User: What is the starting design, and how does it sit on its target?

Target: MIQREQITGLVLAGGRGSRMGGVDKGLQTLDGEPLVQHALRRIAPQVGSLMISANRHPEVYRGYGFPVLPDADTAYPGPLAGFLAGLLHCRTEWMATVPCDTPRFPEDLVATLAAAAGDARAVVAVTEEAGERQRQSVFCLLRADLHVDLAAYLGEGGRKIEWWLERQGCVDVLFDDVGAFFNANTLDELRRLGAA

Starting antibody Fv: VH: QVKLQQSGAEFVKAGASVKLSCKTSGYSITDAYMHWVKQSPGQGLEWIGEILPRHGAINYNQKFKGKATLTVDKSSSTAYMHLNSLTSEDSAVYYCTSAQIDSLSWGQGTTVTVSS VL: DIELTQSPLSLPVSLGDQASISCTSSQSLVDFRENSDLHWYLQKPGQSPKLLIYTASNRASGVPDRFSGSGSGTDFTLKISRVEAADLGIYFCSQSYDVPLTFGGGTKLEIK

Predicted complex (target, then binder):
Amino acid sequence: MIQREQITGLVLAGGRGSRMGGVDKGLQTLDGEPLVQHALRRIAPQVGSLMISANRHPEVYRGYGFPVLPDADTAYPGPLAGFLAGLLHCRTEWMATVPCDTPRFPEDLVATLAAAAGDARAVVAVTEEAGERQRQSVFCLLRADLHVDLAAYLGEGGRKIEWWLERQGCVDVLFDDVGAFFNANTLDELRRLGAA
Amino acid sequence: QVKLQQSGAEFVKAGASVKLSCKTSGYSITDAYMHWVKQSPGQGLEWIGEILPRHGAINYNQKFKGKATLTVDKSSSTAYMHLNSLTSEDSAVYYCTSAQIDSLSWGQGTTVTVSS
Amino acid sequence: DIELTQSPLSLPVSLGDQASISCTSSQSLVDFRENSDLHWYLQKPGQSPKLLIYTASNRASGVPDRFSGSGSGTDFTLKISRVEAADLGIYFCSQSYDVPLTFGGGTKLEIK
Repeated sequence: MIQREQITGLVLAGGRGSRMGGVDKGLQTLDGEPLVQHALRRIAPQVGSLMISANRHPEVYRGYGFPVLPDADTAYPGPLAGFLAGLLHCRTEWMATVPCDTPRFPEDLVATLAAAAGDARAVVAVTEEAGERQRQSVFCLLRADLHVDLAAYLGEGGRKIEWWLERQGCVDVLFDDVGAFFNANTLDELRRLGAA
Repeated sequence: QVKLQQSGAEFVKAGASVKLSCKTSGYSITDAYMHWVKQSPGQGLEWIGEILPRHGAINYNQKFKGKATLTVDKSSSTAYMHLNSLTSEDSAVYYCTSAQIDSLSWGQGTTVTVSS
Repeated sequence: DIELTQSPLSLPVSLGDQASISCTSSQSLVDFRENSDLHWYLQKPGQSPKLLIYTASNRASGVPDRFSGSGSGTDFTLKISRVEAADLGIYFCSQSYDVPLTFGGGTKLEIK
């Protein structure tokens, strides 16, 4: 089926709108290591090549040894601008996306999405909490040729990632471990409560 | 506990320079951005800039570029802001602030008063 | 630069009242996670600002649940369901979507 060599990983580290509380999340640390480094280490064995989406401090991110992409079009905020930049630079058939602020995402994330793709052009991770399914919309496997459809969607004024994924007929893939999708803030809160 | 301890009030003449300090404890100063914010009476809050000490990455508000210089001394866990060519418009309270992953801390503020 | 406009500038209340403060951004603050990078601070007299709400609707640690934030994109609201004396001071919104980081002009919550 889809082999890891056919997949480029995109780590969303510091693209437009990637700050929380006035900080660039990708360069802040968890357990003494920058969040982007946690994400790079975790996705590298799952893909054939890597890119980083970042708008601030590109020289720092380049130090990790991967191409650094700013947003493709600064007129359109949101995660889809980073997706578009990645798809335009992707040289493999598929691109997998992960955010930098979820350092414990599944070690089989990309393989699981790839196995479920079938004829679909977009595959997205889903978790379930209290009987409700939630798309983890920044954890995707996308065909690289979707850059055409994405550019059109953004040009029409579309902004919501979930609505764009619906237009592509995306396949939802359920992951059982909700905790694997906790962001760094949630992990720190759980650590504080456990330490108390 | 994260704590940001700022240096004391400054009373300086116009044209002089001042170097404000912000000493950190309760976390490694290299692990988070340090921001500086100006609060003028009647003008509210203005962001001056940020520094990420691990990599030395700095962003300035264009309004303060050339006016403010941000540095960090990692060995003393102290962030500094140097303000040059002071005028009465620089009279304000200056805060340092640091956002950890799970918290946001502000220093107590340093009042700078510039006399002509 | 992203401009944040707060309303009202002064909000006189009686203790126990509900209070509502608005903040409007000159452009959308929606980030790559689809969060709105809009935050609320309270500055009590003689004190530094303190974070109340981050990313539009999330209460910071230790903030009572009578504080709530809502809104997305460009229009945001902070509500206090029952004002207490400890809530008096100046409320600021701020955005971390893009540099320079900017603040609203402030809303003074004070006793009638």

Reply: The model finds no reliable placement for it on the target, a molybdenum cofactor guanylyltransferase from Betaproteobacteria. All structures and binding effects here are computed, not measured. Numbering is sequential along each chain; antibody residues are marked heavy or light, and the rest are the target's.

User: What happens with phenylalanine in place of light Asp31 (CDR-L1) and isoleucine in place of light Ser96 (CDR-L3)?

Reply: The design is predicted to bind worse. Its placement remains uncertain, so contacts cannot say why. The start stays the current lead.

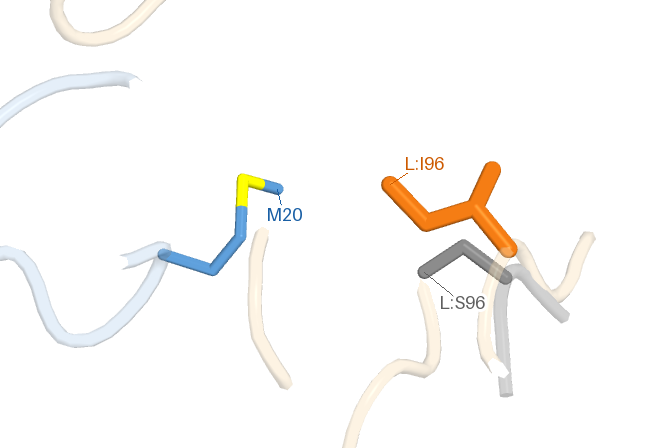
Light Ser96 to isoleucine near Met20, with the old binder overlaid on the new pose: old side chain gray, new orange, target blue. The close-ups each come from a single predicted structure, whose polar contacts are dashed; only those that persist from model to model count as bonds in the text.

User: And leucine in place of heavy Ile101 (CDR-H3), with glutamine in place of light Tyr97 (CDR-L3)?

Reply: Predicted affinity hardly moves. Heavy Leu101 rests against Gln28 and light Gln97 grazes Arg56, but neither edit is kept.

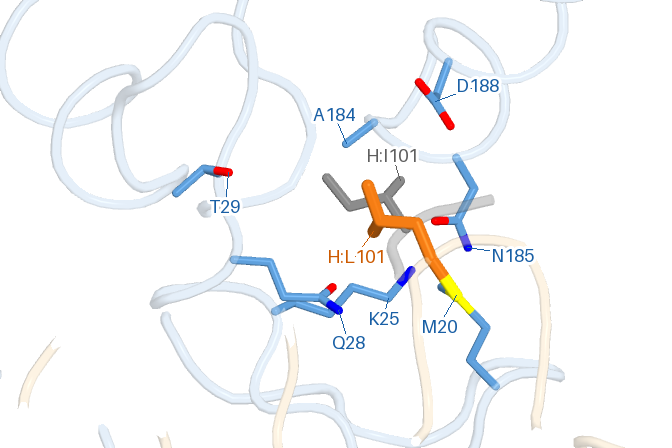
Heavy Ile101 to leucine, near Lys25, Gln28 and Asn185.

User: What about lysine in place of light Ser28 (CDR-L1) and arginine in place of light Leu101 (CDR-L3)?

Reply: Predicted affinity falls. Both add positive charge, but with no dependable pose the cause is unclear. The start stands.

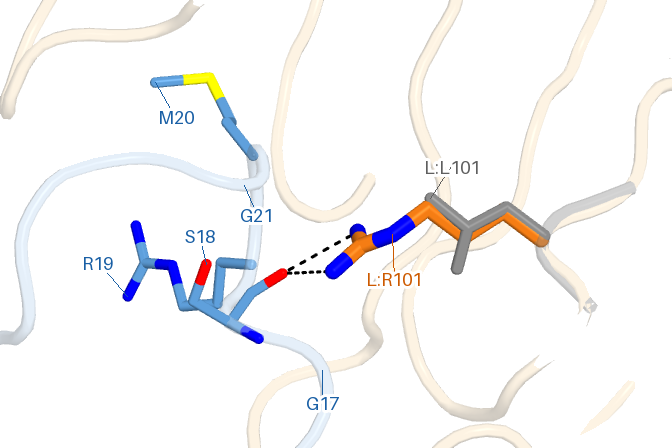
Light Leu101 to arginine near Arg19, Met20 and Gly21, the old binder overlaid on the new pose.

User: Glutamate in place of heavy Tyr33 (CDR-H1), and glycine in place of light Ser96?

Reply: This step brings a large predicted gain and becomes the current lead. A pose emerges: heavy Glu33 packs against Val23, hydrogen-bonds to the Asp24 backbone and forms a salt bridge with Arg56, which tyrosine cannot do. Light Gly96 only brushes Arg16, Gly22 and Arg56. The acid looks the likelier cause, though the edits come together.

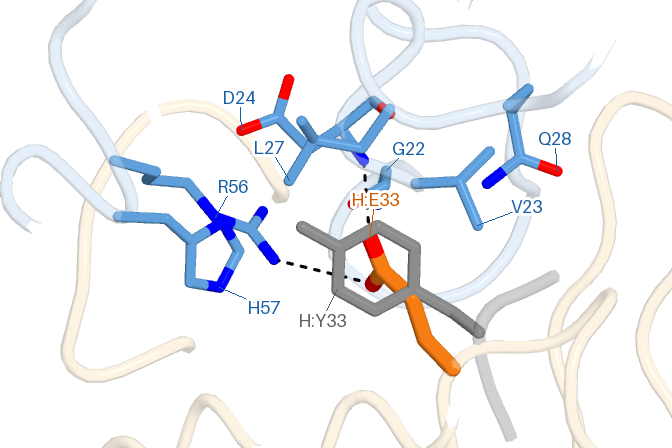
Heavy Tyr33 to glutamate, near Val23, Asp24 and Arg56.

User: How about histidine in place of heavy Leu104 (CDR-H3) and aspartate in place of light Ser94 (CDR-L3)?

Reply: Predicted affinity is about level, so neither stays. Histidine gives up leucine's hydrophobic contact with Met20, apparently at little cost, and light position 94 has no lasting target contact either way.

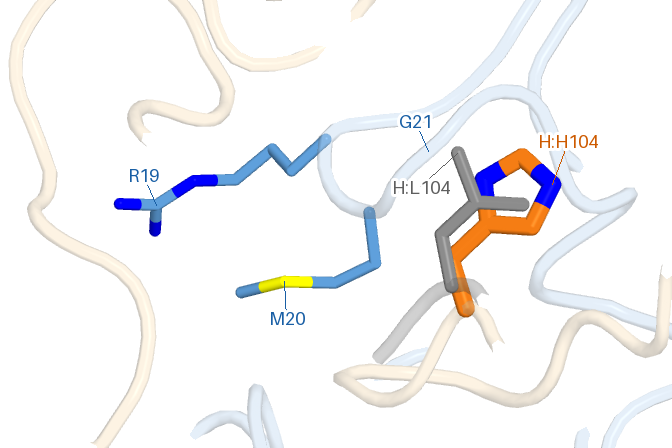
Heavy Leu104 to histidine, near Arg19, Met20 and Gly21.

User: Threonine in place of heavy Ser103 (CDR-H3), and leucine in place of light Phe32 (CDR-L1)?

Reply: The pair is predicted to bind better, making a new current lead. Light Leu32 keeps phenylalanine's contacts with Leu12 and Pro79, trading Gly14, Gly15 and Pro99 for Val138; a smaller, flexible side chain may fit this hydrophobic patch better. Heavy Thr103 skims Arg19 and Leu187, where serine had no stable contact, and heavy Ile101 gains a backbone hydrogen bond with Ser18.

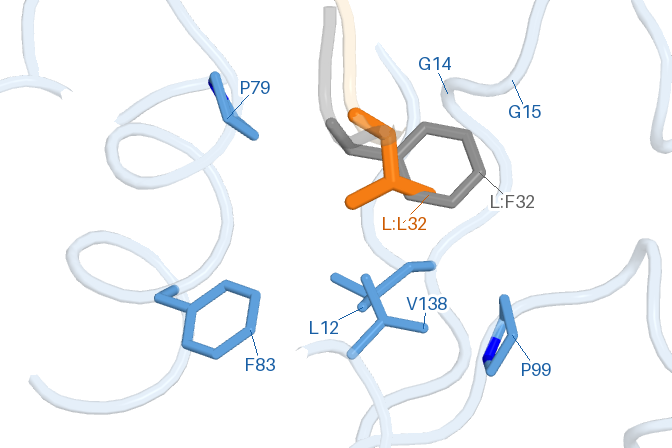
Light Phe32 to leucine, near Leu12, Pro79 and Val138.

User: What of isoleucine in place of heavy Leu52 (CDR-H2) and phenylalanine in place of heavy Leu104?

Reply: Predicted affinity is essentially unchanged, and both are dropped. Isoleucine lies against His57 as leucine did. Phenylalanine only grazes Met20 and Gly21, and other Met20 contacts fade, perhaps offset by new light-chain packing on Arg16.

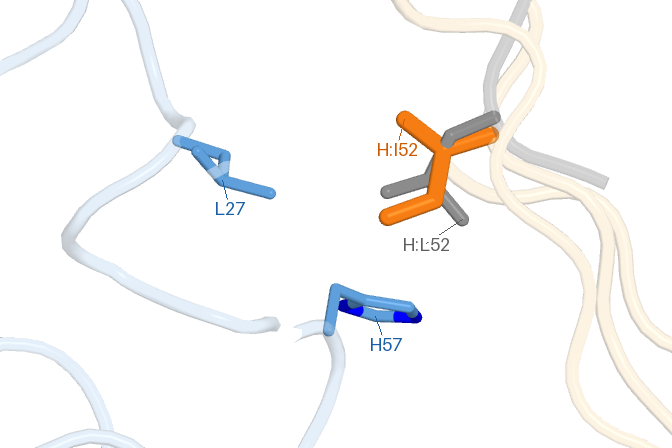
Heavy Leu52 to isoleucine, near Leu27 and His57.

User: Serine in place of both heavy Asp31 and heavy His35, in CDR-H1?

Reply: The model sees no real difference, so the current lead holds. The old residues made only glancing contacts, aspartate with Gln28 and Thr29, histidine with Arg56, and the serines make fewer. Heavy Glu33 loses its salt bridge, while hydrogen bonds to the Arg56 and Met20 backbones appear and may compensate.

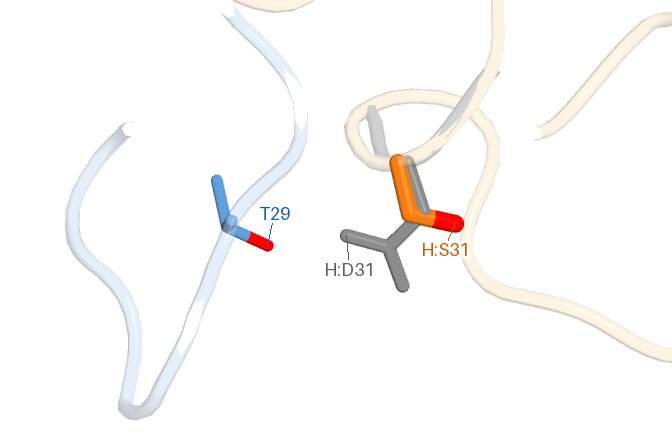
Heavy Asp31 to serine, near Thr29.

User: Glycine in place of heavy Gln100 (CDR-H3), with phenylalanine back in place of light Leu32?

Reply: That is less likely to bind, by the model, and is set aside. Glycine lacks a side chain to cover Leu187, while phenylalanine gains Gly14, Arg16 and Pro99 but leaves Pro79. This fits a preference for leucine, though either edit could be responsible.

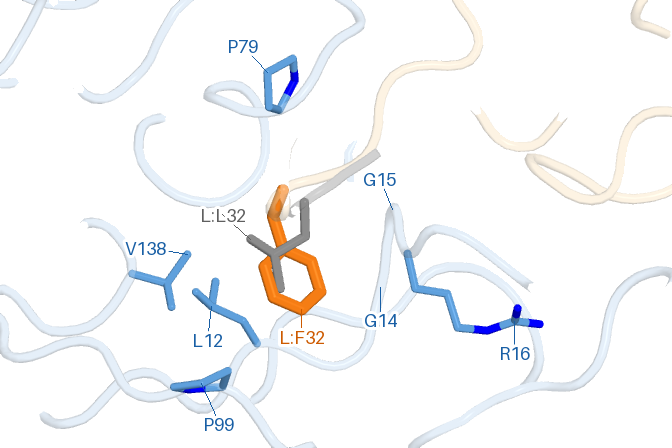
Light Leu32 to phenylalanine, near Leu12, Gly14, Pro99 and Val138.

User: Alanine in place of light Ser28, and serine in place of light Arg33, both in CDR-L1?

Reply: Predicted affinity falls sharply, and neither carries forward. Light Arg33 formed a salt bridge with Asp101, hydrogen-bonded to Thr102 and lay against Asn183; short, uncharged serine does none of this. That probably dominates, although alanine also loses the contact with Pro77.

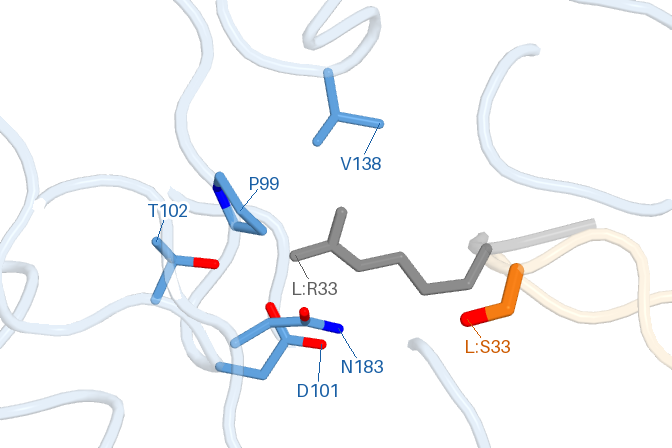
Light Arg33 to serine, near Asp101, Thr102 and Asn183.

User: Aspartate in place of heavy Glu50 (CDR-H2), and lysine in place of heavy Thr103?

Reply: Predicted affinity holds steady, leaving the current lead in place. The shorter acid keeps the hydrogen bond to His57 but loses the salt bridge with Arg56, so that bridge seems dispensable. Lysine, like threonine, just brushes Arg19 and Leu187.

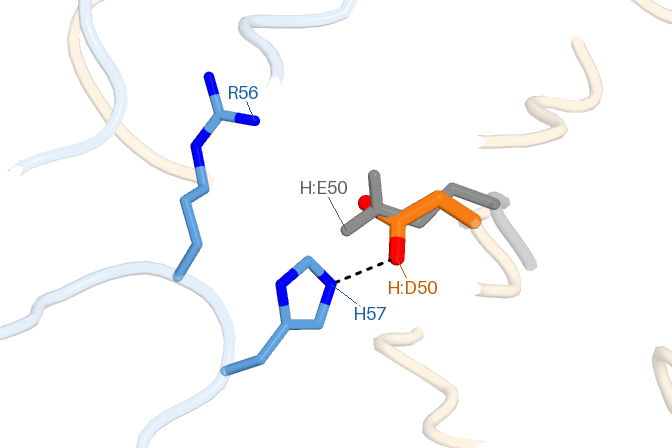
Heavy Glu50 to aspartate, near Arg56 and His57.

User: And lysine in place of heavy Glu50, with tryptophan in place of light Gly96?

Reply: The result is a large predicted loss, and both are discarded. Lysine pairs with Asp24 but puts positive charge beside Arg56. The pose shifts, and both salt bridges to Arg56 disappear. Tryptophan makes a backbone hydrogen bond with Gly22, yet its bulk may crowd a spot where glycine barely met the target.

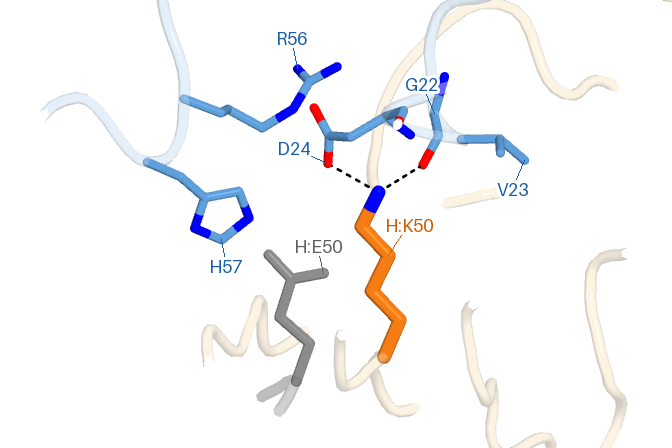
Heavy Glu50 to lysine, near Asp24, Arg56 and His57.

User: Threonine in place of light Ser28, and serine in place of light Gly96?

Reply: Predicted affinity rises, and this becomes the current lead. Threonine keeps the Pro77 contact, light Val30 gains one with Pro79, and serine adds faint touches on Arg19 and Arg56. Such small changes don't fully explain the gain. Since light Ser96 is the starting residue, the earlier leap probably owes more to heavy Glu33.

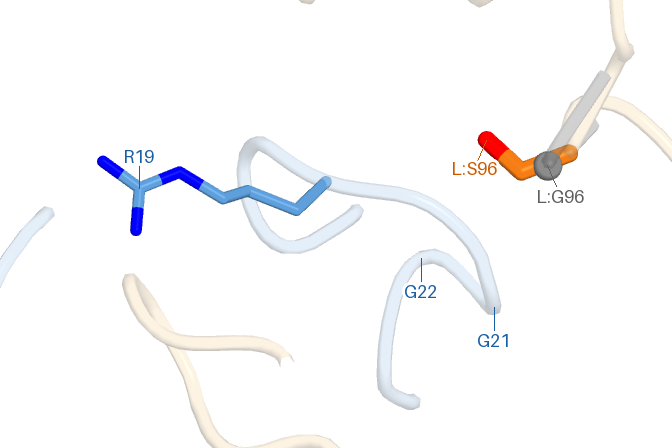
Light Gly96 to serine, near Arg19, Gly21 and Gly22.

User: Histidine in place of heavy Asp102 (CDR-H3), and methionine in place of light His39 (CDR-L1)?

Reply: This version is predicted to bind worse and is not kept. Heavy position 102 trades its backbone hydrogen bond to Arg19 and packing on Thr186 for contacts with Met20 and Asn185. Methionine abandons light His39's packing on Arg19. Both edits loosen the hold on that arginine, a plausible cause.

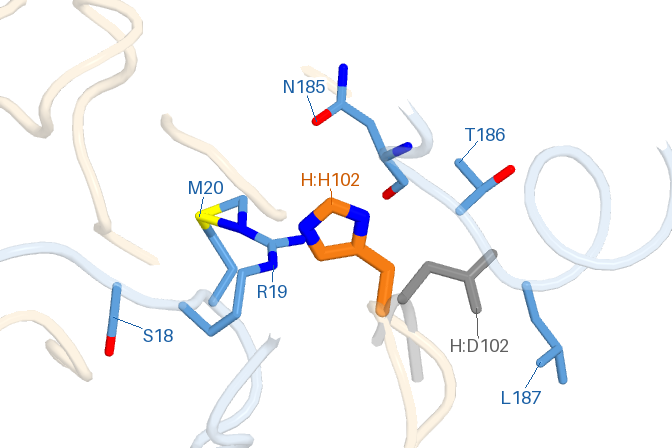
Heavy Asp102 to histidine, near Arg19, Met20, Asn185 and Thr186.

User: Tyrosine in place of heavy Thr97 (CDR-H3), and phenylalanine in place of light Tyr97?

Reply: There is no appreciable predicted change, so neither is adopted. Phenylalanine packs against Arg16 but loses the backbone hydrogen bond to it and, lacking a hydroxyl, the bond to Gly78. Heavy Tyr97 packs against and hydrogen-bonds to Gly21, beyond threonine's reach, so the effects may cancel.

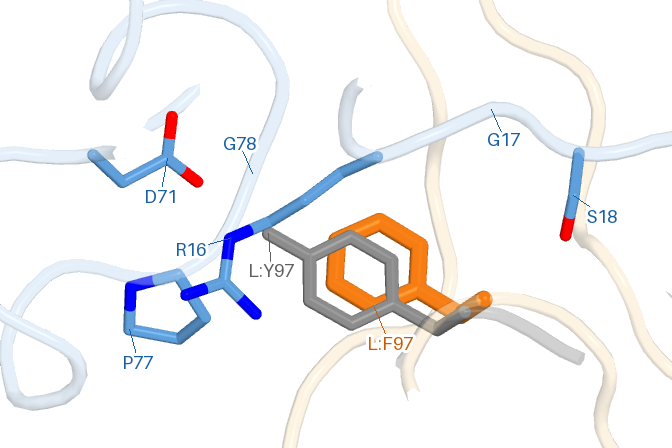
Light Tyr97 to phenylalanine, near Arg16, Pro77 and Gly78.

User: Proline in place of heavy Ala57 (CDR-H2), and isoleucine in place of light Leu32?

Reply: Predicted affinity is lower, so the current lead stays. Proline presses on Val60, which alanine only grazed. Isoleucine keeps Leu12 and swaps Val138 for Pro79 and Phe83, while light Gln27 leaves Pro77. The contacts offer no clear explanation; proline's rigidity or isoleucine's branching might strain a loop.

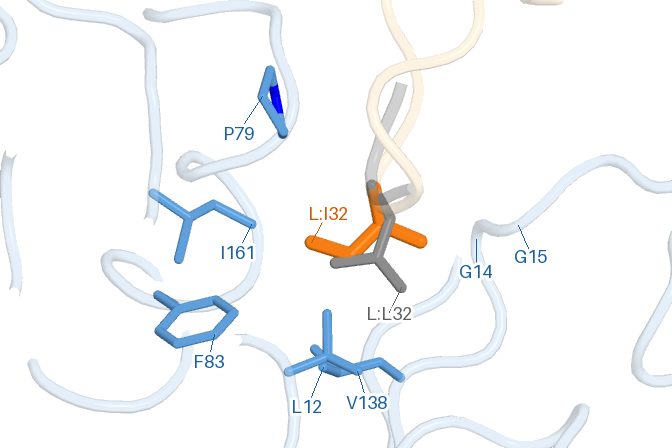
Light Leu32 to isoleucine, near Leu12, Pro79, Phe83 and Val138.

User: Which design is best overall?

Reply: The one carrying heavy Glu33 and Thr103 with light Thr28 and Leu32. It has a confidently modelled interface and is predicted to bind far better than the start.

Final design: VH: QVKLQQSGAEFVKAGASVKLSCKTSGYSITDAEMHWVKQSPGQGLEWIGEILPRHGAINYNQKFKGKATLTVDKSSSTAYMHLNSLTSEDSAVYYCTSAQIDTLSWGQGTTVTVSS VL: DIELTQSPLSLPVSLGDQASISCTSSQTLVDLRENSDLHWYLQKPGQSPKLLIYTASNRASGVPDRFSGSGSGTDFTLKISRVEAADLGIYFCSQSYDVPLTFGGGTKLEIK

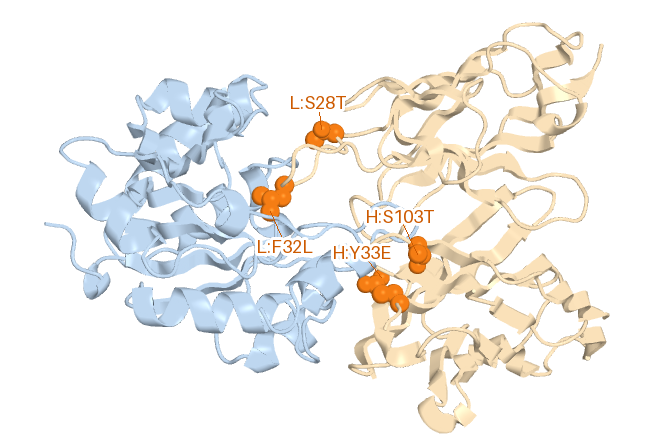
The final complex, target pale blue and binder pale orange, with side chains that differ from the start as orange spheres.

User: What does this target want from a binder?

Reply: The predictions favor matched charges: acids at heavy 33 and 50 facing Arg56, and arginine at light 33 reaching Asp101. They favor leucine at light 32 against Leu12 and Val138, threonine at light 28 beside Pro77, and a small residue at light 96. Heavy Gln100, Ile101 and Asp102 hold the Asn185 to Leu190 stretch and, with light His39, the Ser18 and Arg19 loop. Heavy 31, 35, 103 and 104 seem tolerant.

The predictions argue against positive charge beside Arg56, bulk at light 96, shortening light Arg33 and giving up contacts with Arg19. Because the edits come in pairs, each single-position preference remains an inference.